A binder for this site on a nuclear transport factor 2 family protein from Sphingobium must satisfy two kinds of chemistry at once. The target's strands present nonpolar side chains, which favor burial, close to charged and polar groups that need either water or a hydrogen-bonding partner. The binder here is a nanobody, altered one replacement at a time. All structures and effects on binding are inferred by computation, not observed.

Target sequence: MSNSDETFAACARLTAAFAVLVDHHRYEELGELFTEDCRFERPGATLSSRAELVAFMSQRDRAQLTRHLCQPPLIVETGPDEATGITYLAFLQGEAQEGGVGKLTGVTAMAEYHDLFRKTPEGWRIAERRVVPMMMAG

Starting nanobody: QVQLVESGGGLVQAGDSLRLSCAASGRLAGIYSMGWFRQAPGKERERVASINVEWGVTDYADSVKGRFTISRDNAKRTLYLQMNTLKPEDTAVYYCAARDVSRALYWGQGTQVTVSS

Predicted structure:
Amino acid sequence: MSNSDETFAACARLTAAFAVLVDHHRYEELGELFTEDCRFERPGATLSSRAELVAFMSQRDRAQLTRHLCQPPLIVETGPDEATGITYLAFLQGEAQEGGVGKLTGVTAMAEYHDLFRKTPEGWRIAERRVVPMMMAG
Amino acid sequence: QVQLVESGGGLVQAGDSLRLSCAASGRLAGIYSMGWFRQAPGKERERVASINVEWGVTDYADSVKGRFTISRDNAKRTLYLQMNTLKPEDTAVYYCAARDVSRALYWGQGTQVTVSS
């Protein structure tokens, strides 16, 4: 695997991991995908550390049934320990039901993640994420 | 079922500010959008502002843009409307609203805002 293939695979793994961890409310593990001094920007919030990100995400309603369906990111290497990425995602919501499969309502948002990835001694991490909503349900 | 209770209305003078609150309780699973509507006497209820719960994206009616700010405190399950530079035409009953993923729209009882000149 070339260096470009290794960088893509590492950054794509972070993107996929985020989607699973946020939807399963595993917020401490989600924080480990980011650098300690990360920046996370979205409408209504700018978070300036891993700790702030985890605290923010921990406020999500755990009764919400959500899925972040992310496409593989477009990755551009910008240096030996740095890359940027754009990830398209569809955000689905549903209602949990006792004893079984929840009720799906459909896609309620389409958005992009604009990411800066940095290679640390512990491996690749998300250093910056800007969430760009593109389309919202009514 | 979600329940919404507004507070913070009252009588103010033109140019004043007022902050409305909406406490949300009950079943919040599936709520994806919250907002404020208003209805003046003899007029149809109109949307004032909305916010997407997950993404924080806001939208405003043209008549209030730049003067009103919607926000939400996720931890306290409270929706706010900061109303600055109030005008007599802002006089209305203000309703908190929530929309769930089944398209149902839930309403609070409303709070009166009266702006005197």
């Amino acid at each position: 695997m070339s260096n470009s293939d290794e960088t893509f695979a590492a950054c794509a793994r972070l993107t996929a991991a985020f989607a699973v961890l946020v939807d399963h409310h595993r917020y401490e593990e989600l924080g480990e995908l980011f650098t300690e001094d990360c920046r996370f920007e979205r409408p209504g919030a700018t978070l300036s550390s891993r700790a702030e990100l985890v605290a923010f995400m921990s406020q999500r309603d755990r009764a919400q049934l959500t899925r972040h369906l992310c496409q593989p990111p477009l990755i551009v290497e910008t240096g030996p320990d740095e890359a940027t990425g754009i990830t398209y995602l569809a955000f689905l919501q549903g209602e949990a039901q006792e004893g079984g499969v929840g009720k799906l309502t459909g896609v309620t948002a389409m958005a992009e993640y604009h990411d800066l990835f940095r290679k640390t001694p512990e491996g690749w991490r998300i250093a910056e994420r800007r969430v760009v909503p593109m389309m919202m349900a009514g | 079922q979600v329940q919404l209770v507004e507070s913070g209305g009252g009588l103010v003078q033109a140019g004043d500010s007022l902050r409305l609150s909406c406490a949300a309780s009950g079943r919040l699973a599936g709520i994806y959008s919250m907002g404020w509507f208003r209805q003046a006497p003899g007029k149809e209820r109109e949307r004032v502002a909305s916010i997407n719960v997950e993404w924080g994206v806001t939208d405003y009616a043209d008549s209030v843009k730049g003067r009103f700010t919607i926000s939400r405190d996720n931890a306290k399950r409270t929706l706010y409307l900061q109303m600055n530079t109030l005008k007599p035409e802002d006089t209305a009953v203000y309703y908190c609203a929530a929309r769930d993923v089944s398209r149902a729209l839930y309403w609070g009882q409303g709070t009166q805002v009266t702006v005197s000149s």

Residues are numbered sequentially along each chain, not by an antibody convention. At the start, the nanobody's CDR2 loop sets Trp55 against the target's nonpolar strand residues and pairs Glu54 with target Arg60. CDR1 reaches target Ala63, Glu95 and Ala137, while Val101 of CDR3 meets target Gln93 and Thr105. This design is the first running best.

The first round puts glycine in place of Ala29 in CDR1, and the design ranks about the same. Alanine rests against target Ala63, whereas glycine only grazes Asp61, and binder Tyr32 loses its packing on target Ala137. These contacts appear to count for little here, and alanine stays.

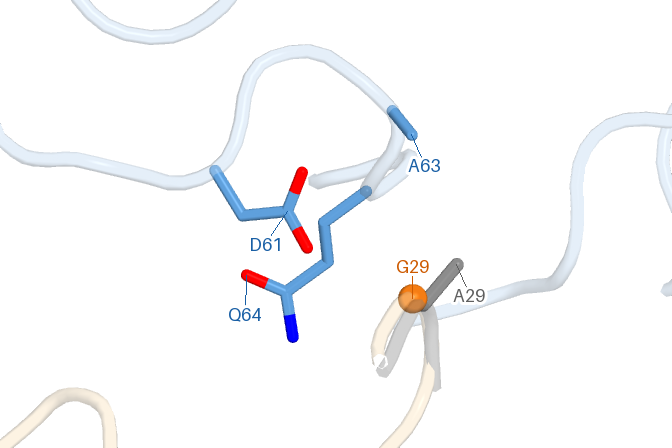
Glycine in place of Ala29 near target Asp61, Ala63 and Gln64, with the old side chain gray, the new orange and the target's residues blue. The close-ups each come from a single predicted structure, whose polar contacts are dashed; the text follows the consensus of the predictions, so the two can differ.

With phenylalanine in place of Trp55 in CDR2, the design ranks better. Tryptophan lies against target Leu89, Phe91, Ala109, Ala111, Val131 and Met136 and makes a backbone hydrogen bond to Arg42. Phenylalanine keeps only Phe91, Ala109, Val131 and Met136, and binder Val57 parts from target Pro43. Since contacts are lost, a plausible inference is that the smaller, purely hydrocarbon ring fits this nonpolar patch more comfortably. Phe55 is carried forward.

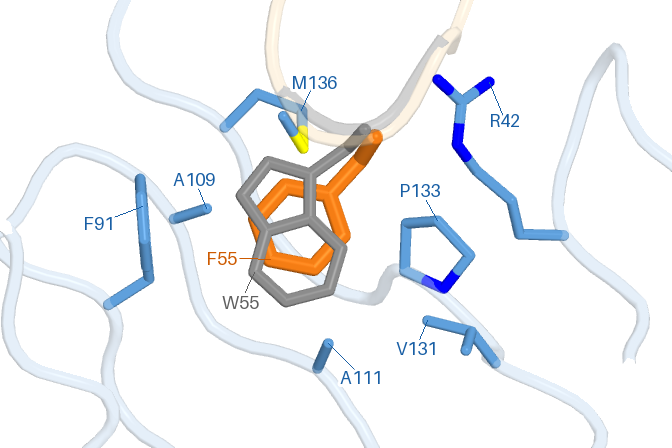
Phenylalanine in place of Trp55, among target residues including Arg42, Phe91, Ala109, Val131 and Met136.

Glycine in place of Ala29 is tried again on the new running best, and the two designs are level by the score. Alanine now only brushes target Asp61, Ala63 and Gln64. Glycine does likewise, also skimming Gln93 and Gly94, and binder Glu54 gains a hydrogen bond to target His68. The methyl group seems dispensable at this stage, but removing it earns nothing, so Ala29 remains.

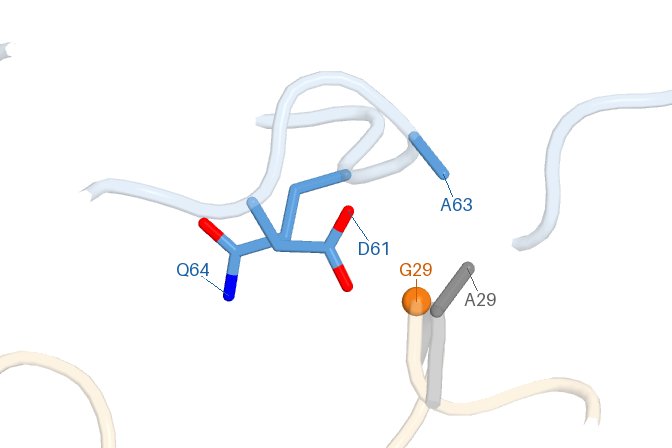
Glycine in place of Ala29, beside target Asp61, Ala63 and Gln64.

Asparagine in place of Tyr32 in CDR1 leaves the ranking essentially unchanged. Tyrosine lies against target Thr108 and Ala137 and hydrogen-bonds to the backbone of Gly138, while the short amide bonds to Gln93 instead. Binder Val53 gains a backbone hydrogen bond to target Arg42, and binder Phe55 loses target Met136. The gains may simply offset the losses, and the running best keeps Tyr32.

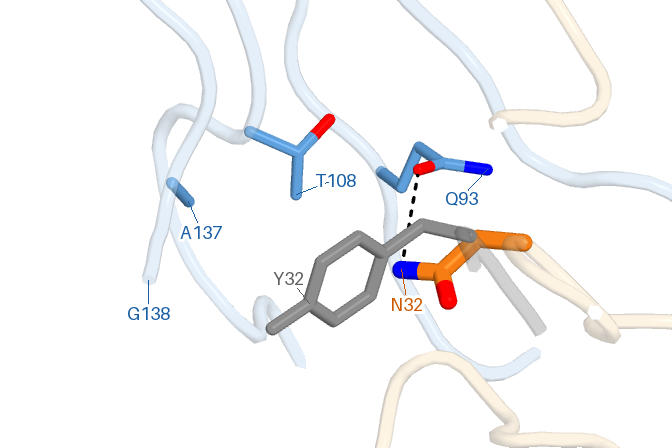
Asparagine in place of Tyr32, with target Gln93, Thr108, Ala137 and Gly138.

The next round puts isoleucine in place of Ser33, also in CDR1, and the design ranks neither better nor worse. Serine has no lasting contact with the target, and isoleucine only just reaches target Gly138. A nonpolar group pays mainly when it is buried, and this one probably buries little. Ser33 stays.

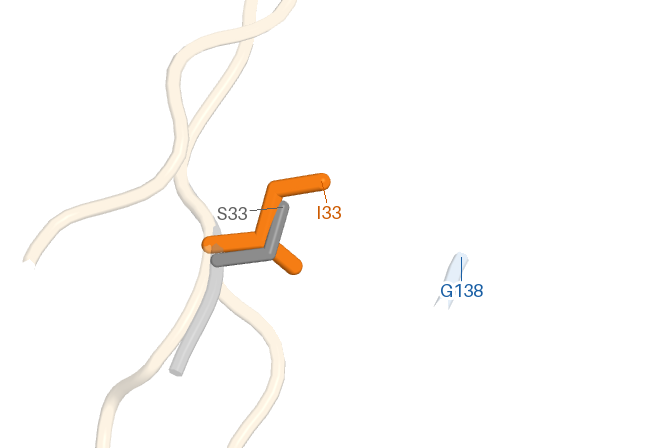
Isoleucine in place of Ser33, near target Gly138.

Tryptophan in place of Val53 in CDR2 is inferior by the score. Valine lightly touches target Arg42, but the much larger indole finds no steady partner on the target. Binder Phe55 gains a backbone hydrogen bond to target Arg42, and binder Val57 recovers target Pro43, so the contacts do not explain the decline. The loop may accommodate the bulk poorly. Valine is retained.

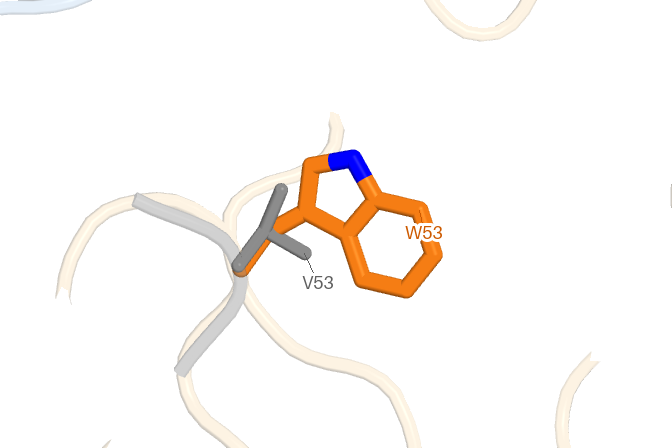
Tryptophan in place of Val53, with no target residue near enough to be drawn.

When aspartate stands in place of Glu54 in CDR2, the design ranks worse. Glutamate forms a salt bridge with target Arg60, makes a backbone hydrogen bond to Arg42 and leans on Phe91. Aspartate keeps Phe91 and bonds to Gln64, but loses both arginines. The charge is the same and the side chain is one methylene shorter, so reach is the likely issue. Glu54 stays.

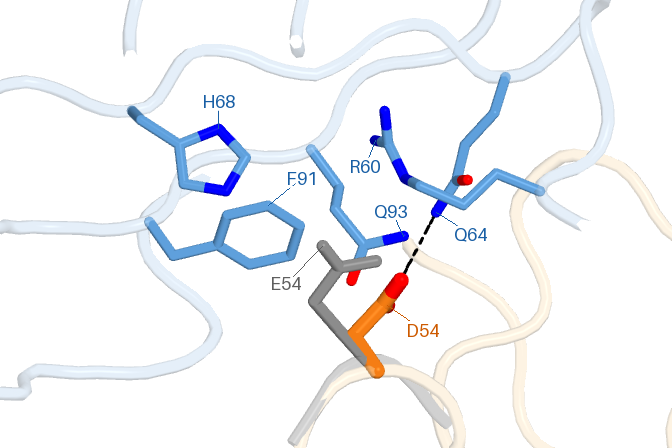
Aspartate in place of Glu54, with target Arg60, Gln64, His68, Phe91 and Gln93.

Tyrosine in place of Asn52 in CDR2 is superior by the score. Asparagine packs only against target Met136. Tyrosine preserves that contact, extends it to Ala137 and hydrogen-bonds to the Ala137 backbone. A broad ring with a polar tip appears well matched to a target loop that offers both nonpolar side chains and accessible peptide groups. Tyr52 joins Phe55 in the running best.

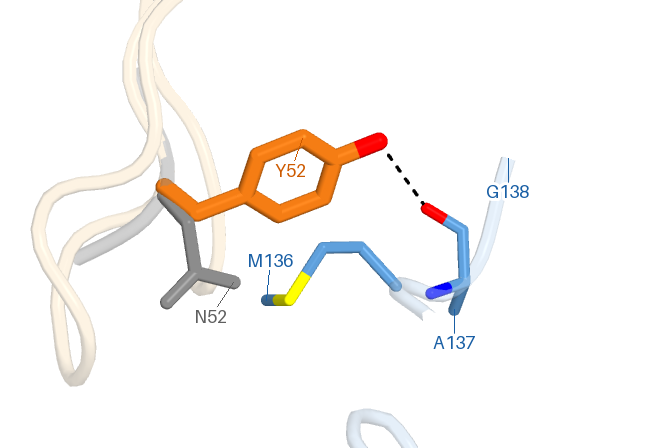
Tyrosine in place of Asn52, beside target Met136, Ala137 and Gly138.

With aspartate in place of Tyr52, the design ranks far worse. Target Met136 remains in contact, but the packing and hydrogen bond at Ala137 disappear, as does the bond from binder Tyr32 to target Gly138. New hydrogen bonds from binder Glu54 and Phe55 to target His68 and Arg42, respectively, do not compensate. Besides losing the ring, the design probably pays for holding a charge against methionine. Tyrosine is kept.

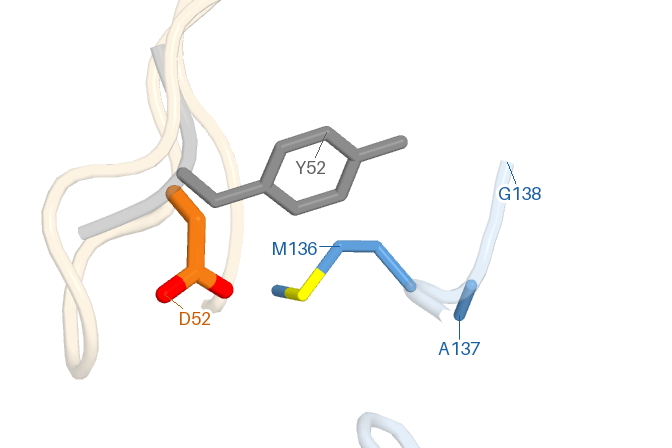
Aspartate in place of Tyr52, beside target Met136, Ala137 and Gly138.

Serine in place of Val53 is far inferior by the score. Where valine merely grazes target Arg42, serine hydrogen-bonds to Gln93. Binder Ile31, Glu54 and Phe55 also gain contacts, with target Gln93, His68 and Ala111 respectively. However, binder Tyr52 no longer packs against target Ala137, and Glu54 loses its backbone bond to target Arg42. Taken with the tryptophan result, this suggests that a compact nonpolar residue here helps position its neighbors. Val53 remains.

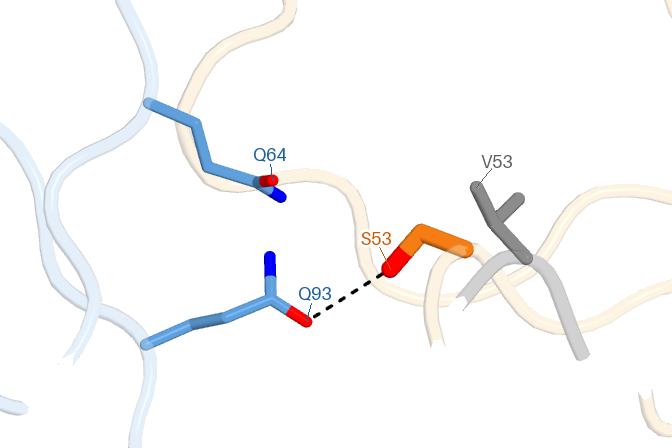
Serine in place of Val53, with target Gln64 and Gln93.

A round with methionine in place of Tyr52 gives a design that ranks worse. Methionine still lies against target Met136, but it neither covers Ala137 nor bonds to its backbone. The setback is smaller than with aspartate, as might be expected of an uncharged side chain. Of the residues tried here, only tyrosine engages Ala137, which may explain its advantage, and it stays.

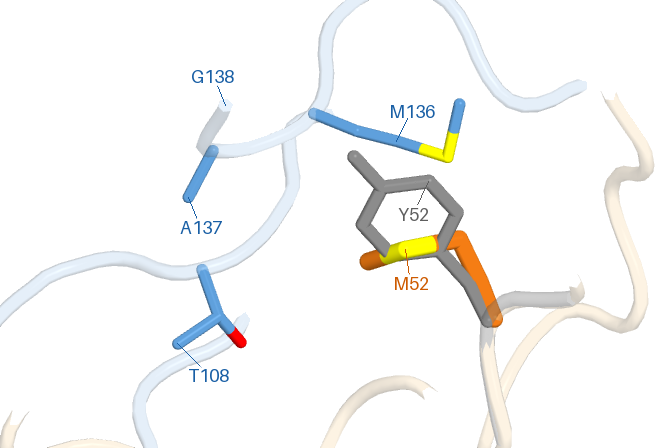
Methionine in place of Tyr52, with target Thr108, Met136, Ala137 and Gly138.

With serine in place of Gly30 in CDR1, the design ranks better. Glycine has no persistent target contact, and serine only skims target Gln93, Gly94 and Glu95. The clearer changes lie elsewhere: binder Ala29 gains a backbone hydrogen bond to target Gln93, and binder Tyr32 and Phe55 settle against target Thr108 and Ala111, although binder Val101 loses its packing on target Thr105. Serine allows fewer backbone conformations than glycine, so it may act by steadying the loop. Ser30 enters the running best.

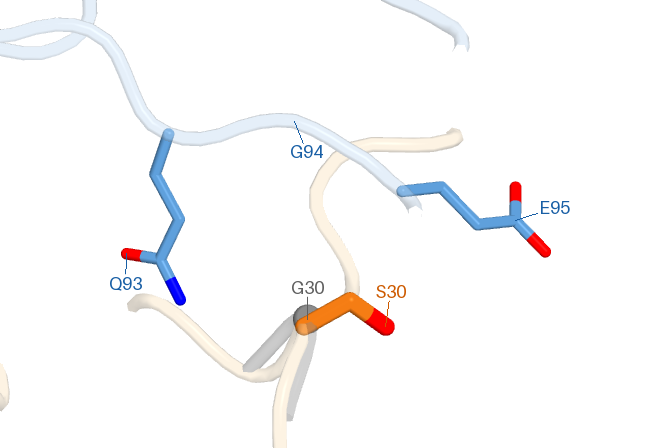
Serine in place of Gly30, near target Gln93, Gly94 and Glu95.

Tryptophan in place of Phe55, a return to the starting residue, ranks far worse. The indole adds target Leu89 and Pro133, and a backbone bond to Arg42 returns, but Met136 is lost. Binder Tyr52 trades its hold on target Ala137 for Thr108 and Ala109, and binder Val101 leaves target Gly94. Both comparisons at this position favor phenylalanine, and here the larger ring may carry the extra cost of displacing the tyrosine. Phe55 stays.

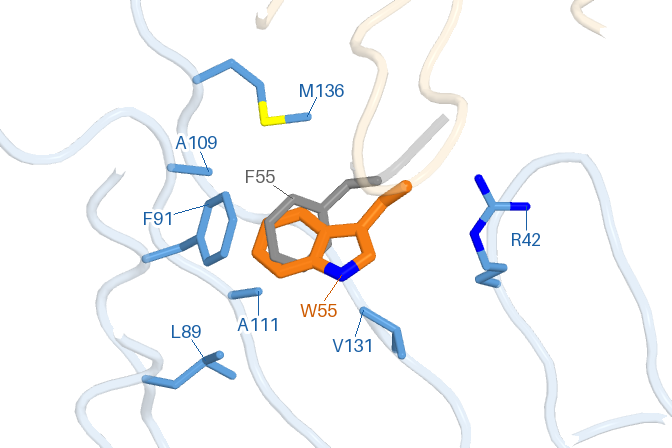
Tryptophan in place of Phe55, among target residues including Arg42, Leu89, Phe91, Val131 and Met136.

Tyrosine in place of Gly56 in CDR2 proves far inferior by the score. Glycine sits lightly by target Arg42 and Pro43, whereas tyrosine presses against Pro43 and Gly44, and binder Ile31 gains a backbone bond to target Gln93. Meanwhile, the nanobody's framework residues Ala75 and Arg77 both lose target Gln59. The added bulk may tilt the nanobody away from that helix, or the turn may need glycine's flexibility. Gly56 is retained.

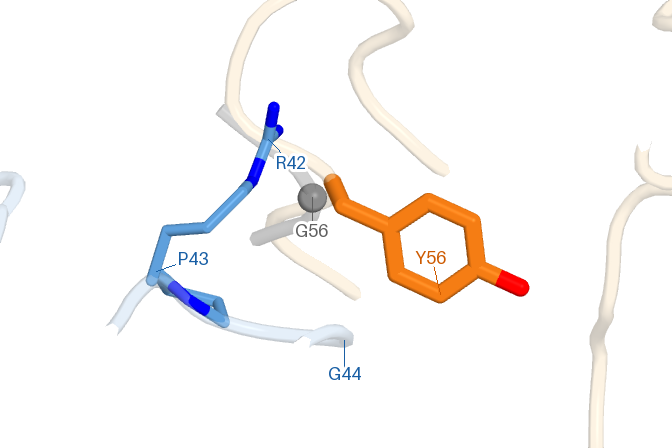
Tyrosine in place of Gly56, with target Arg42, Pro43 and Gly44.

With methionine in place of Ala29, the design ranks far worse. In the running best, alanine nestles against target Ala63 and Gln64 and makes a backbone bond to Gln93, while methionine only brushes Asp61. Binder Tyr32 shifts its hydrogen bond from target Gly138 to Ala137, and binder Tyr52 and Phe55 lose packing on target Ala137 and Ala111. Since glycine is tolerated in earlier rounds, a limit on size is the likely cause. Ala29 stays.

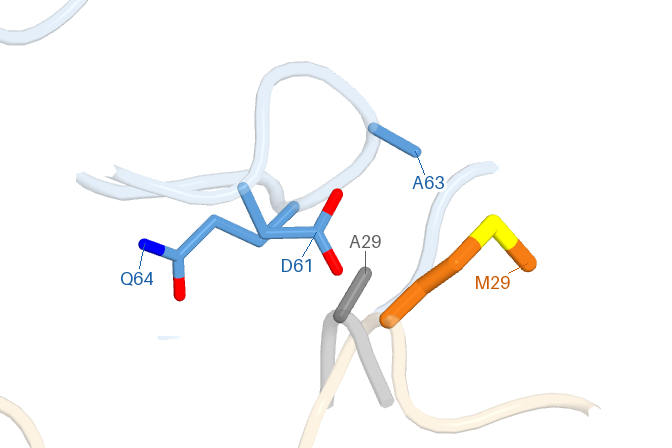
Methionine in place of Ala29, near target Asp61, Ala63 and Gln64.

The best design overall carries serine in place of Gly30, tyrosine in place of Asn52 and phenylalanine in place of Trp55. It ranks far better than the start, and its interface is predicted with confidence.

Final nanobody: QVQLVESGGGLVQAGDSLRLSCAASGRLASIYSMGWFRQAPGKERERVASIYVEFGVTDYADSVKGRFTISRDNAKRTLYLQMNTLKPEDTAVYYCAARDVSRALYWGQGTQVTVSS

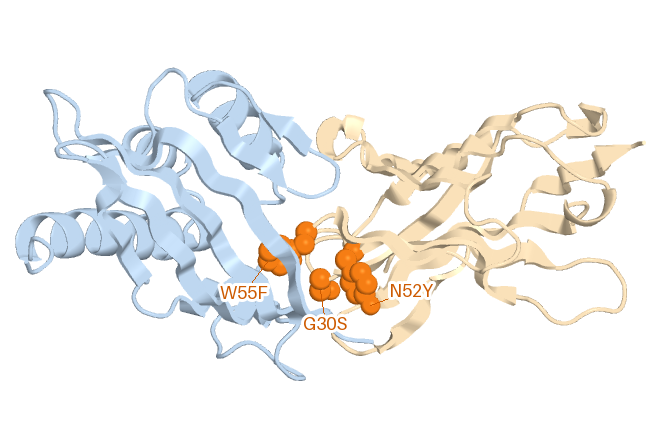
The whole final complex, with the target pale blue, the binder pale orange and the side chains that differ from the start as orange spheres.

Against this target, the predictions favor an interface centered on CDR2. Binder position 55 is best served by phenylalanine, on the patch formed by target Phe91, Ala109, Ala111, Val131 and Met136. Position 52 prefers tyrosine, which covers target Met136 and Ala137 and bonds to the backbone there, and position 54 prefers glutamate, long enough to reach target Arg60. In CDR1, the predictions favor a small residue at 29 and serine over glycine at 30, while 32 and 33 tolerate the replacements tried. Val101 on the target segment from Gln93 to Glu95, and framework residues Asn74, Ala75 and Arg77 on target Gln59, add modelled contacts that no round tests directly.

The predictions disfavor bulky side chains at binder positions 29, 53 and 56, tryptophan at 55, aspartate or methionine at 52, a shortened acid at 54, and serine instead of valine at 53. Several of these replacements make new contacts and still rank worse, so each added contact is best weighed against what it disturbs in the rest of the predicted interface.